Interviewer: The target is a calponin-homology (CH) domain-containing protein from Ciliophora: MKSKDMDAPPLSEDELNEIYNWVDSVPLSRPKKHIGRDFADGVLIAEIIQHYVPSIIDIHNYSLAHSVQQKQYNWNTLNAKVFRKMGFQITQKDIDAVIQVIPEAIERILKVIQVKLDMFLEHSEQNQVQKQEKPNEISKNQNQVNHSKSAVNNKQNDKDLVIQDQKETIEILELKIQKLEQLVKLKDSKIQQLTQKLQQAGIK

The starting binder is a nanobody, numbered sequentially along its chain: EVQLVESGGGLVQAGESLRLSCAASGSISSNAGMGWYRQPPGKQREGVAAIFFDGYTRYAESVKGRFAISKANAKNTVYLQMNSLRPEDTAVYYCKVNDAYSDYWGQGTQVTVSS

The two are predicted to dock like this:
């Protein structure tokens, strides 16, 4: 698999450097010697999420993994239990690229996660402000600091991020509907199995 | 669906040991993680230990060196050996089994460590 086959967008050199600086700023349990190999099992992604939003992740769900099977488990768990709450998912194609340590694969995924983390944290602040803004009161956001992390082109970057987020959100919602329908089918099948077992036990 | 039954809790004195058991009924994914959580009085539930298919274990820093998690695949059972118990280990201990899509919890078993 080549990196150009990924769904996550390619990165400019400036974006790559920004990703490396960002990753360096997060305290992680393992040395960052080779980012592709170090992140392949998804555990360092889980640690990044825990650093920013500990309430949506349980680090005990993730195994430090040497096998492809265990790495796949970790990424499936991130998708189902963490990224879904943040409103997105990483495709199987992109997970495969990360596990195979395809060049730049993890950096492209880290950028997607960074963008979604920023959006998730902004929504949390807006929800807190809306919670505090009761009817008949205007709440001042006195700590509304324009974070310079969005650099020189803040206005244009904000519009591009919103457009990308809306497109990705639509795809994610469609996937959520499909997965929820599959889960309903599985639970219905399990209910039928348990009902049959109860019926068999009641016959005696 | 998976049902979990914890046992082995009780009242002990500081420095003593307990062994918790969690028997799982039903079908557990070969990739499922199994673990123990605890909820101390008046506090949030916190992770204690986890064990995975490949034998990798994870521990909370507060219990490293004192607690050991293990499992018996043939019995669908996970164990928590708790040594050198302290009063701050007093909590309701919960067994958890998770796969990528579902979490299954036990009812909990009380562990009380008196000084």
């Amino acid at each position: 698999m080549k990196s150009k086959d990924m769904d996550a967008p390619p990165l400019s050199e400036d974006e790559l450097n920004e990703i490396y600086n960002w990753v360096d700023s997060v305290p992680l349990s393992r040395p960052k010697k080779h980012i592709g190999r170090d992140f392949a099992d998804g555990v360092l992604i889980a640690e990044i999420i825990q650093h920013y939003v500990p309430s949506i992740i349980d680090i005990h769900n993730y195994s430090l993994a040497h096998s492809v099977q265990q790495k796949q488990y970790n990424w499936n768990t991130l998708n189902a239990k963490v990224f879904r709450k943040m409103g997105f998912q990483i495709t199987q194609k992109d997970i495969d690229a990360v596990i195979q340590v395809i060049p730049e694969a993890i950096e492209r995924i880290l950028k997607v996660i960074q963008v979604k983390l920023d959006m998730f944290l902004e929504h949390s602040e807006q929800n807190q402000v809306q919670k505090q803004e009761k009817p008949n009161e205007i709440s001042k956001n006195q700590n509304q600091v324009n974070h310079s992390k969005s650099a020189v082109n803040n206005k244009q970057n904000d519009k591009d991020l919103v457009i990308q987020d809306q497109k990705e959100t639509i795809e994610i919602l469609e996937l959520k509907i499909q997965k929820l329908e599959q889960l309903v089918k599985l639970k219905d099948s399990k209910i039928q199995q348990l009902t049959q077992k109860l019926q068999q036990a009641g016959i005696k | 669906e998976v049902q979990l039954v914890e046992s082995g809790g009780g009242l002990v004195q500081a420095g003593e040991s307990l062994r918790l058991s969690c028997a799982a009924s039903g079908s557990i994914s070969s990739n499922a993680g199994m673990g123990w959580y605890r909820q101390p009085p008046g506090k949030q539930r916190e992770g204690v230990a986890a064990i995975f298919f490949d034998g990798y274990t994870r521990y909370a820093e507060s219990v490293k060196g004192r607690f050991a998690i293990s499992k018996a695949n043939a019995k669908n059972t996970v164990y928590l050996q708790m040594n050198s118990l302290r009063p701050e280990d007093t909590a309701v201990y919960y067994c958890k089994v998770n796969d990528a899509y579902s979490d299954y919890w036990g009812q909990g078993t009380q562990v009380t460590v008196s000084s």

Where do they meet?

Designer: On the target's helices and loops, mainly between Asp58 and Lys81. The binder's CDR2 covers target residues Ile59 to Leu64, while CDR3 reaches from Asp58 across Tyr73 to Lys81. Every structure and outcome here is computed, with nothing measured in an assay.

Interviewer: The first round is Asp54Phe/Lys96Ala. In CDR2, Asp54 grazes the target's Ser63, Leu64 and Gln70. In CDR3, Lys96 salt-bridges to target Asp58 and hydrogen-bonds to Asn61. What happens?

Designer: Predicted affinity falls sharply, and no reliable pose emerges. Alanine cannot pair with an acid, which may explain it, though the bulky phenylalanine could contribute.

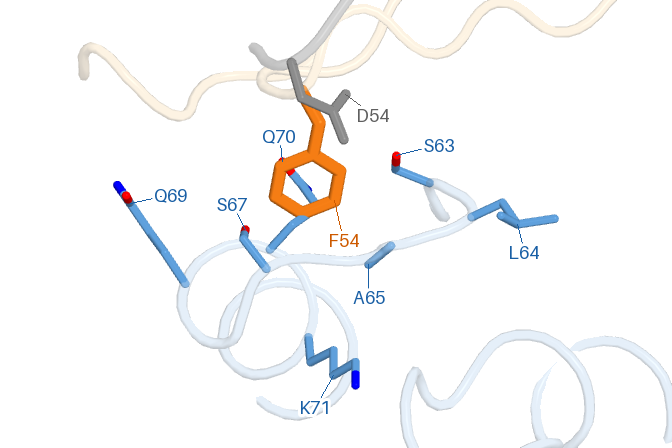
Asp54Phe overlaid on the earlier pose near Ser63, Leu64 and Gln70, with the old side chain gray, the new orange and target residues blue. The close-ups each come from a single predicted structure, whose polar contacts are dashed; the description keeps to bonds found in a majority of the models.

Interviewer: What about Tyr56Gly/Ala100Pro? CDR2's Tyr56 rests against the target's Ser63 and Leu64, and CDR3's Ala100 against Asn76 and Thr77.

Designer: Computed binding goes up, making this the working design. Gly56 only brushes Ser63, but Pro100 adds target Tyr73 to alanine's contacts. The binder's Phe52 gains Gln70 and Tyr73, and its Asp54 settles against Gln70. Proline may stiffen CDR3 while the loss of tyrosine lets CDR2 move closer.

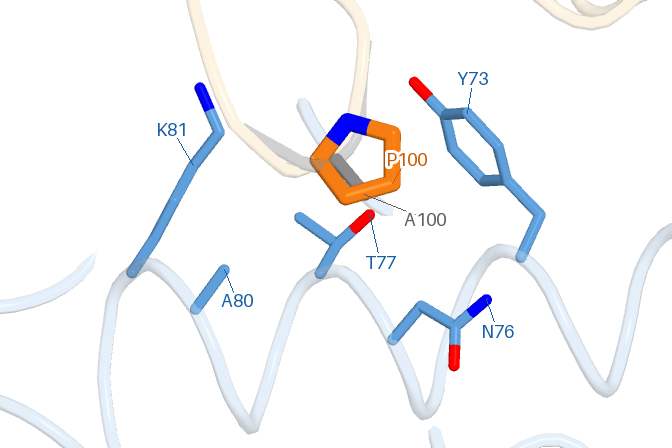
Ala100Pro beside target Tyr73, Asn76 and Thr77.

Interviewer: Next comes Gly33Ala/Phe52Trp. The backbone of CDR1's Gly33 hydrogen-bonds to target Tyr73, and Phe52 lies against Asn61, Tyr62, Ser63, Gln70 and Tyr73.

Designer: This is a better predicted binder, and both mutations carry forward. Ala33 only skims Tyr73, while Trp52 extends to target His60. Wider coverage may help, but the binder also loses Lys96's salt bridge and hydrogen bonds from Asn31 and Asp99, so the contacts don't fully explain the gain.

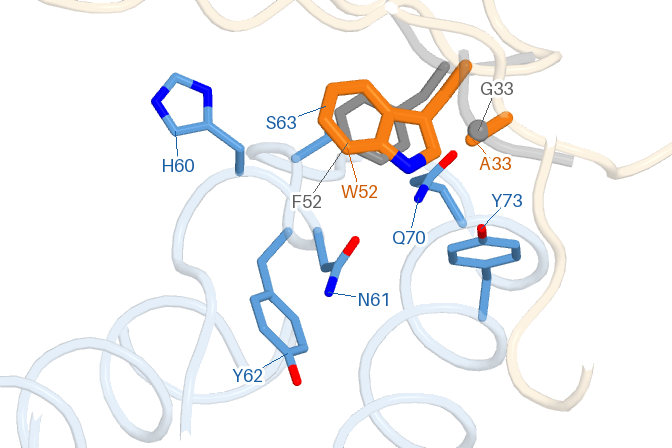
Phe52Trp and Gly33Ala with target His60 to Ser63, Gln70 and Tyr73.

Interviewer: And Phe53Tyr/Asp99Arg? CDR2's Phe53 sits against the target's Gln69, Gln70 and Tyr73, while CDR3's Asp99 lightly touches Tyr73 and Lys81.

Designer: The variant is far less likely to bind, by the model. The pose shifts and Tyr53 has no lasting contact. Arg99's backbone bonds to target Lys81, and the binder's Lys96 regains its salt bridge but also nears Lys81. Lost ring packing and crowded positive charges are both plausible causes.

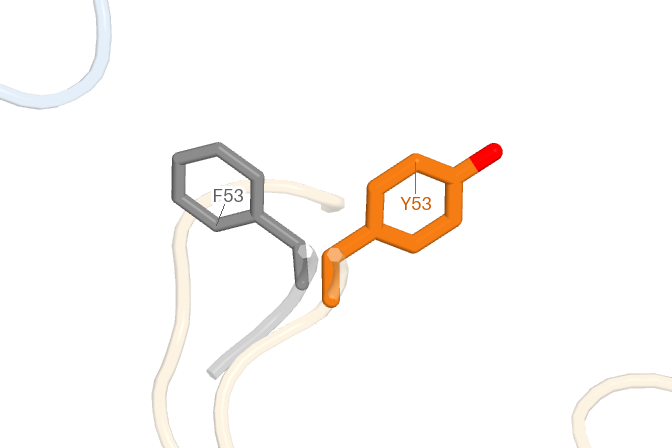
Phe53Tyr with the old binder overlaid on the new pose, and no target residue close enough to draw.

Interviewer: Asn31Gly/Phe53Leu pairs that same phenylalanine with a CDR1 residue that grazes target Gln69 and Tyr73. How does it fare?

Designer: Computed binding drops steeply. In a shifted pose, Gly31's backbone bonds to target Gln70, but Leu53 finds no stable partner and the binder's Trp52 leaves Tyr73. Leucine may be a poor substitute for a flat ring against this helix.

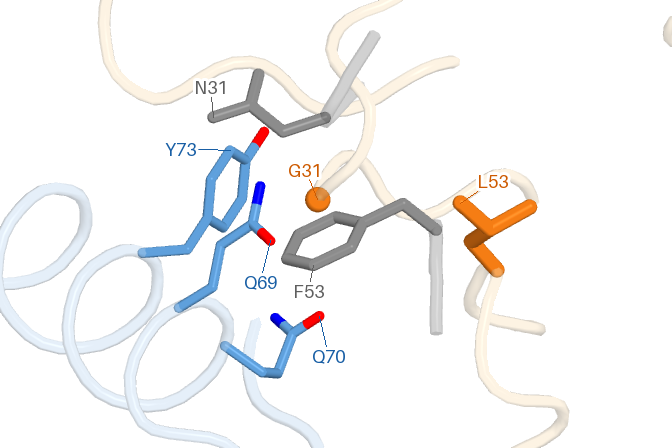
Phe53Leu and Asn31Gly near target Gln69, Gln70 and Tyr73.

Interviewer: What of Asn31Phe/Asp54Leu? Asn31 has those same light contacts, and Asp54 leans on target Gln70.

Designer: Predicted affinity falls a long way. Phe31 just brushes the target's Tyr73, and Leu54 trades Gln70 for a glancing contact with Ser67. Both add greasy surface that probably finds little to bury against.

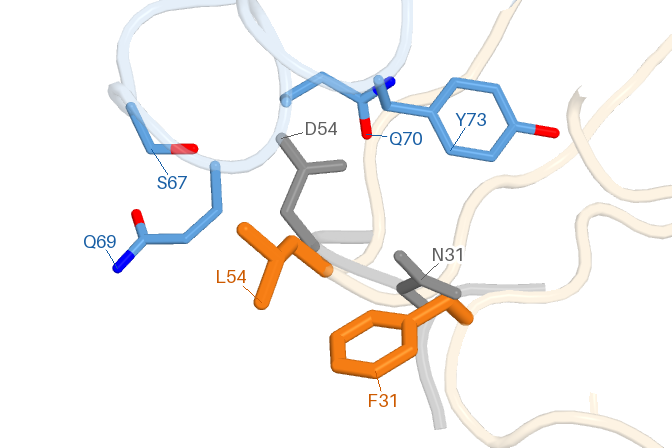
Asp54Leu and Asn31Phe near target Ser67, Gln69, Gln70 and Tyr73.

Interviewer: Now Ala32His/Trp52Phe. CDR1's Ala32 has no consistent contact, while Trp52 spans the target's His60 to Ser63, Gln70 and Tyr73.

Designer: Predicted affinity rises, and this becomes the working design. His32 skims Tyr73, and Phe52 gives up His60 and Gln70. The binder's Lys96 recovers its salt bridge to Asp58, and its Asn98 bonds to Asn61. The smaller ring may leave room for those polar pairs, though histidine could share the credit.

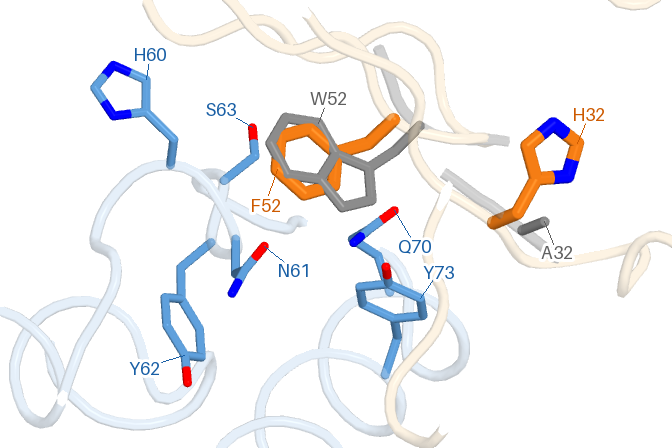
Trp52Phe and Ala32His with target His60 to Ser63, Gln70 and Tyr73.

Interviewer: How about Asp54Glu/Asp103Lys? Asp54 contacts target Gln70, and CDR3's Asp103 salt-bridges to target Lys81.

Designer: It is a much poorer predicted binder, with no trustworthy pose. Placing a positive charge opposite Lys81 is the likely cause, although the longer glutamate may also fit badly.

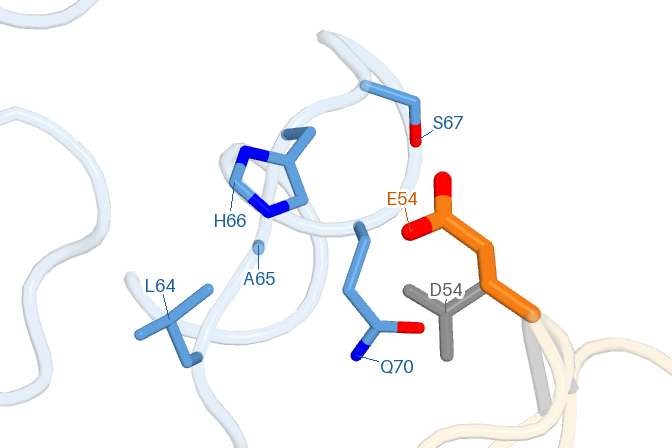
Asp54Glu overlaid on the earlier pose near target Leu64 to Ser67 and Gln70.

Interviewer: Asp54Ser/Ser102Asn changes the same Gln70 neighbor, plus a CDR3 serine that grazes target Lys81. What follows?

Designer: Computed binding holds about level, and the working design stays. Ser54 keeps the Gln70 contact and adds a hydrogen bond, Asn102 has no persistent partner, and the binder's Asn98 loses its bond to Asn61. Position 54 seems to need small size and polarity more than charge.

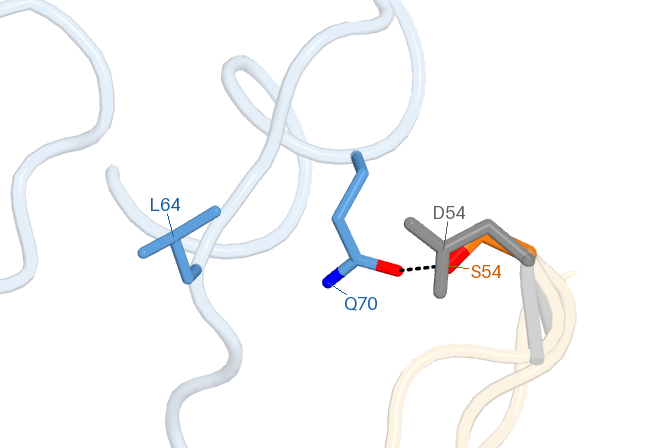
Asp54Ser beside target Leu64 and Gln70.

Interviewer: Then Phe52Tyr/Asp103Ser. Phe52 covers the target's Asn61, Tyr62, Ser63 and Tyr73, and Asp103 pairs with Lys81.

Designer: By the model, binding becomes much less likely. Tyr52 bonds to the backbone of His60 and Tyr62 but no longer presses on Asn61 or Tyr73. Ser103 and the binder's Asn98 hydrogen-bond to Lys81. These new bonds apparently cannot replace the lost packing and salt bridge.

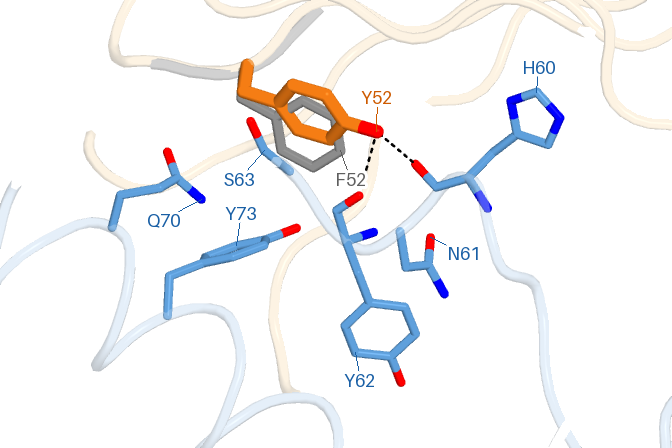
Phe52Tyr with target His60 to Ser63, Gln70 and Tyr73.

Interviewer: And Asn31His/Phe52Trp, where Asn31 brushes target Tyr73 and Phe52 has those same partners?

Designer: Predicted affinity is essentially unchanged, so neither mutation is kept. His31 skims Gln69 and Tyr73, and Trp52 adds His60 and Gln70. The binder again loses the Lys96 salt bridge, along with Asn98's bond to Asn61, suggesting an even trade of polar contacts for coverage.

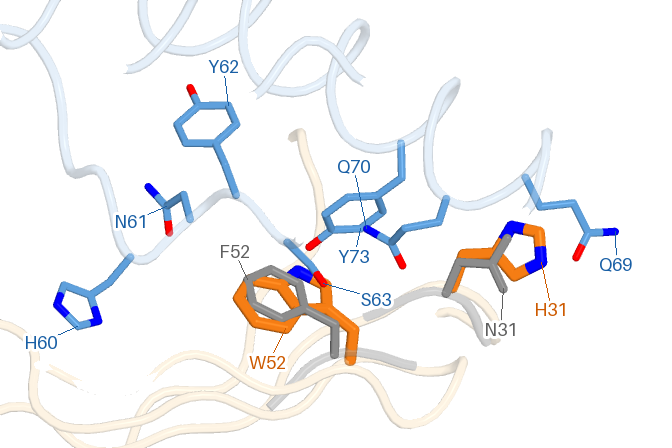
Phe52Trp and Asn31His near target His60 to Ser63, Gln69, Gln70 and Tyr73.

Interviewer: What does Phe53Leu/Ser102Pro do? Phe53 lies across the target's Gln69, Gln70 and Tyr73, and Ser102 grazes Lys81.

Designer: Computed binding goes down markedly. Leu53 keeps only Gln69, and Pro102 stays at the edge of Lys81. The binder's Ala33 settles on Tyr73, while its Pro100 gains a backbone bond to Lys81 but leaves Thr77. The missing ring is again a suspect, though a second proline could distort CDR3.

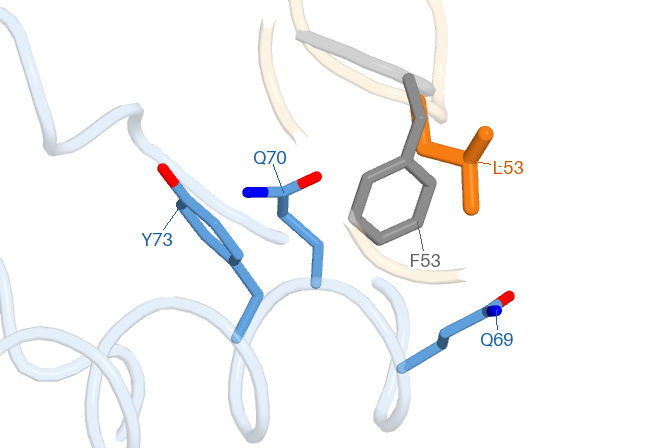
Phe53Leu beside target Gln69, Gln70 and Tyr73.

Interviewer: Consider Arg58Ile/Asp99Val. CDR2's Arg58 bonds to the backbone of target Ile59 and Tyr62 and rests on Ile59 and His60. Asp99's backbone bonds to target Lys81.

Designer: Predicted affinity plunges, and the model cannot place the binder with confidence. Isoleucine lacks arginine's reach and hydrogen-bond donors, while valine removes a negative charge near Lys81. Either could matter.

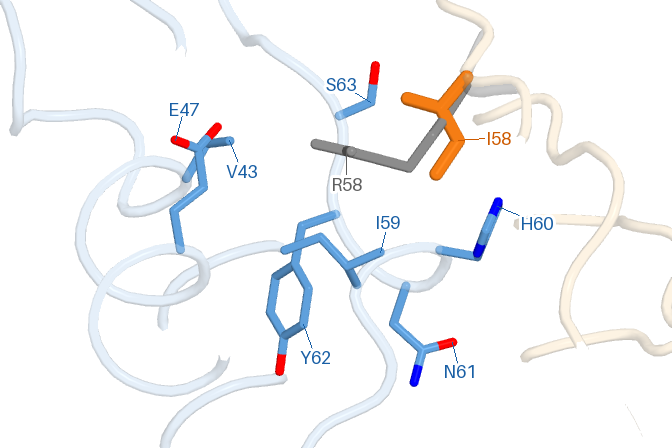
Arg58Ile overlaid on the earlier pose near target Val43, Glu47 and Ile59 to Ser63.

Interviewer: And Phe53Thr/Ser102Gly, starting again from Phe53 on the target's helix and Ser102 beside Lys81?

Designer: The result is a far poorer predicted binder. Thr53 merely brushes target Gln70. Gly102's backbone bonds to Lys81 and the binder's Asn31 gains contacts, but its Asn98 swaps Asn61 for Lys81 and Pro100 leaves Thr77. Threonine is probably too small to cover the ring's patch.

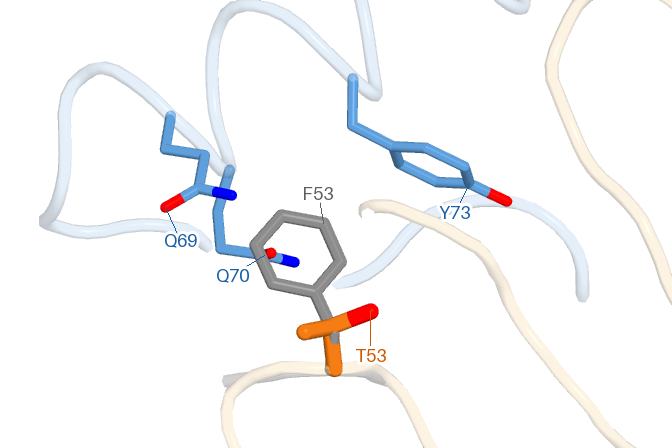
Phe53Thr beside target Gln69, Gln70 and Tyr73.

Interviewer: What about Phe52Tyr/Tyr59Asp? Phe52 covers target Asn61 to Ser63 and Tyr73, and CDR2's Tyr59 lightly touches His60.

Designer: Computed binding goes down. Asp59 still skims His60. Tyr52 again bonds to the backbone of His60 and Tyr62 while losing Asn61 and Tyr73, so its hydroxyl may draw the ring out of place.

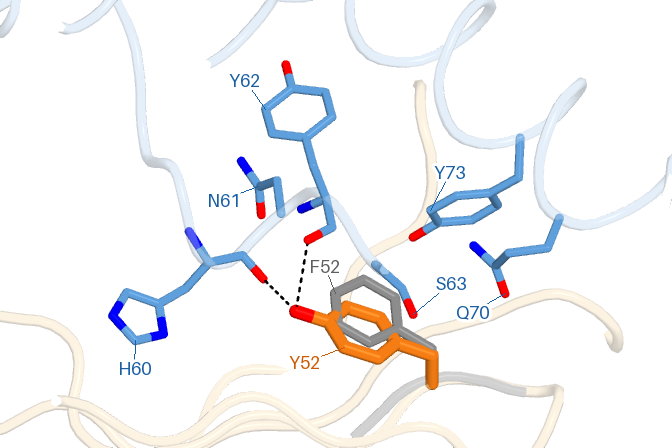
Phe52Tyr beside target His60 to Ser63, Gln70 and Tyr73.

Interviewer: Which design comes out best overall?

Designer: The one carrying Ala32His/Gly33Ala/Tyr56Gly/Ala100Pro. It is a far better predicted binder than the start, with a confidently modelled interface: EVQLVESGGGLVQAGESLRLSCAASGSISSNHAMGWYRQPPGKQREGVAAIFFDGGTRYAESVKGRFAISKANAKNTVYLQMNSLRPEDTAVYYCKVNDPYSDYWGQGTQVTVSS

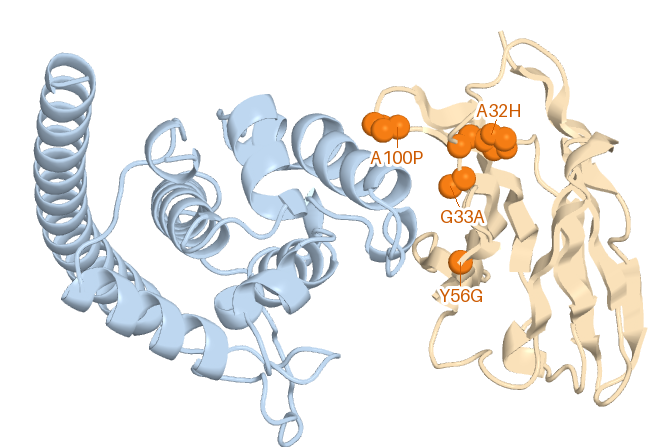
The whole final complex, target pale blue and binder pale orange, with side chains that differ from the start as orange spheres.

Interviewer: So what does this target want?

Designer: Mutations came in pairs, so single positions are judged by inference. The predictions favor an aromatic center on the binder: phenylalanine at 53 against the target's Gln69, Gln70 and Tyr73, and phenylalanine or tryptophan at 52 over Asn61 to Ser63. They favor a small polar residue at 54, and glycine at 56 together with proline at 100, which contacts target Tyr73, Asn76 and Thr77.

Around that center, the binder's Lys96 and framework Tyr37 meet target Asp58, its Arg58 grips the backbone of Ile59 and Tyr62, and its Asn98 bonds to Asn61 and Tyr73. Binder Tyr101 rests on Ala80, while Asp99 and Asp103 face Lys81. The predictions argue against replacing Phe53, putting tyrosine at 52, enlarging 54, stripping the charge from 58, 96 or 103, or bringing positive charge near the target's Lys81.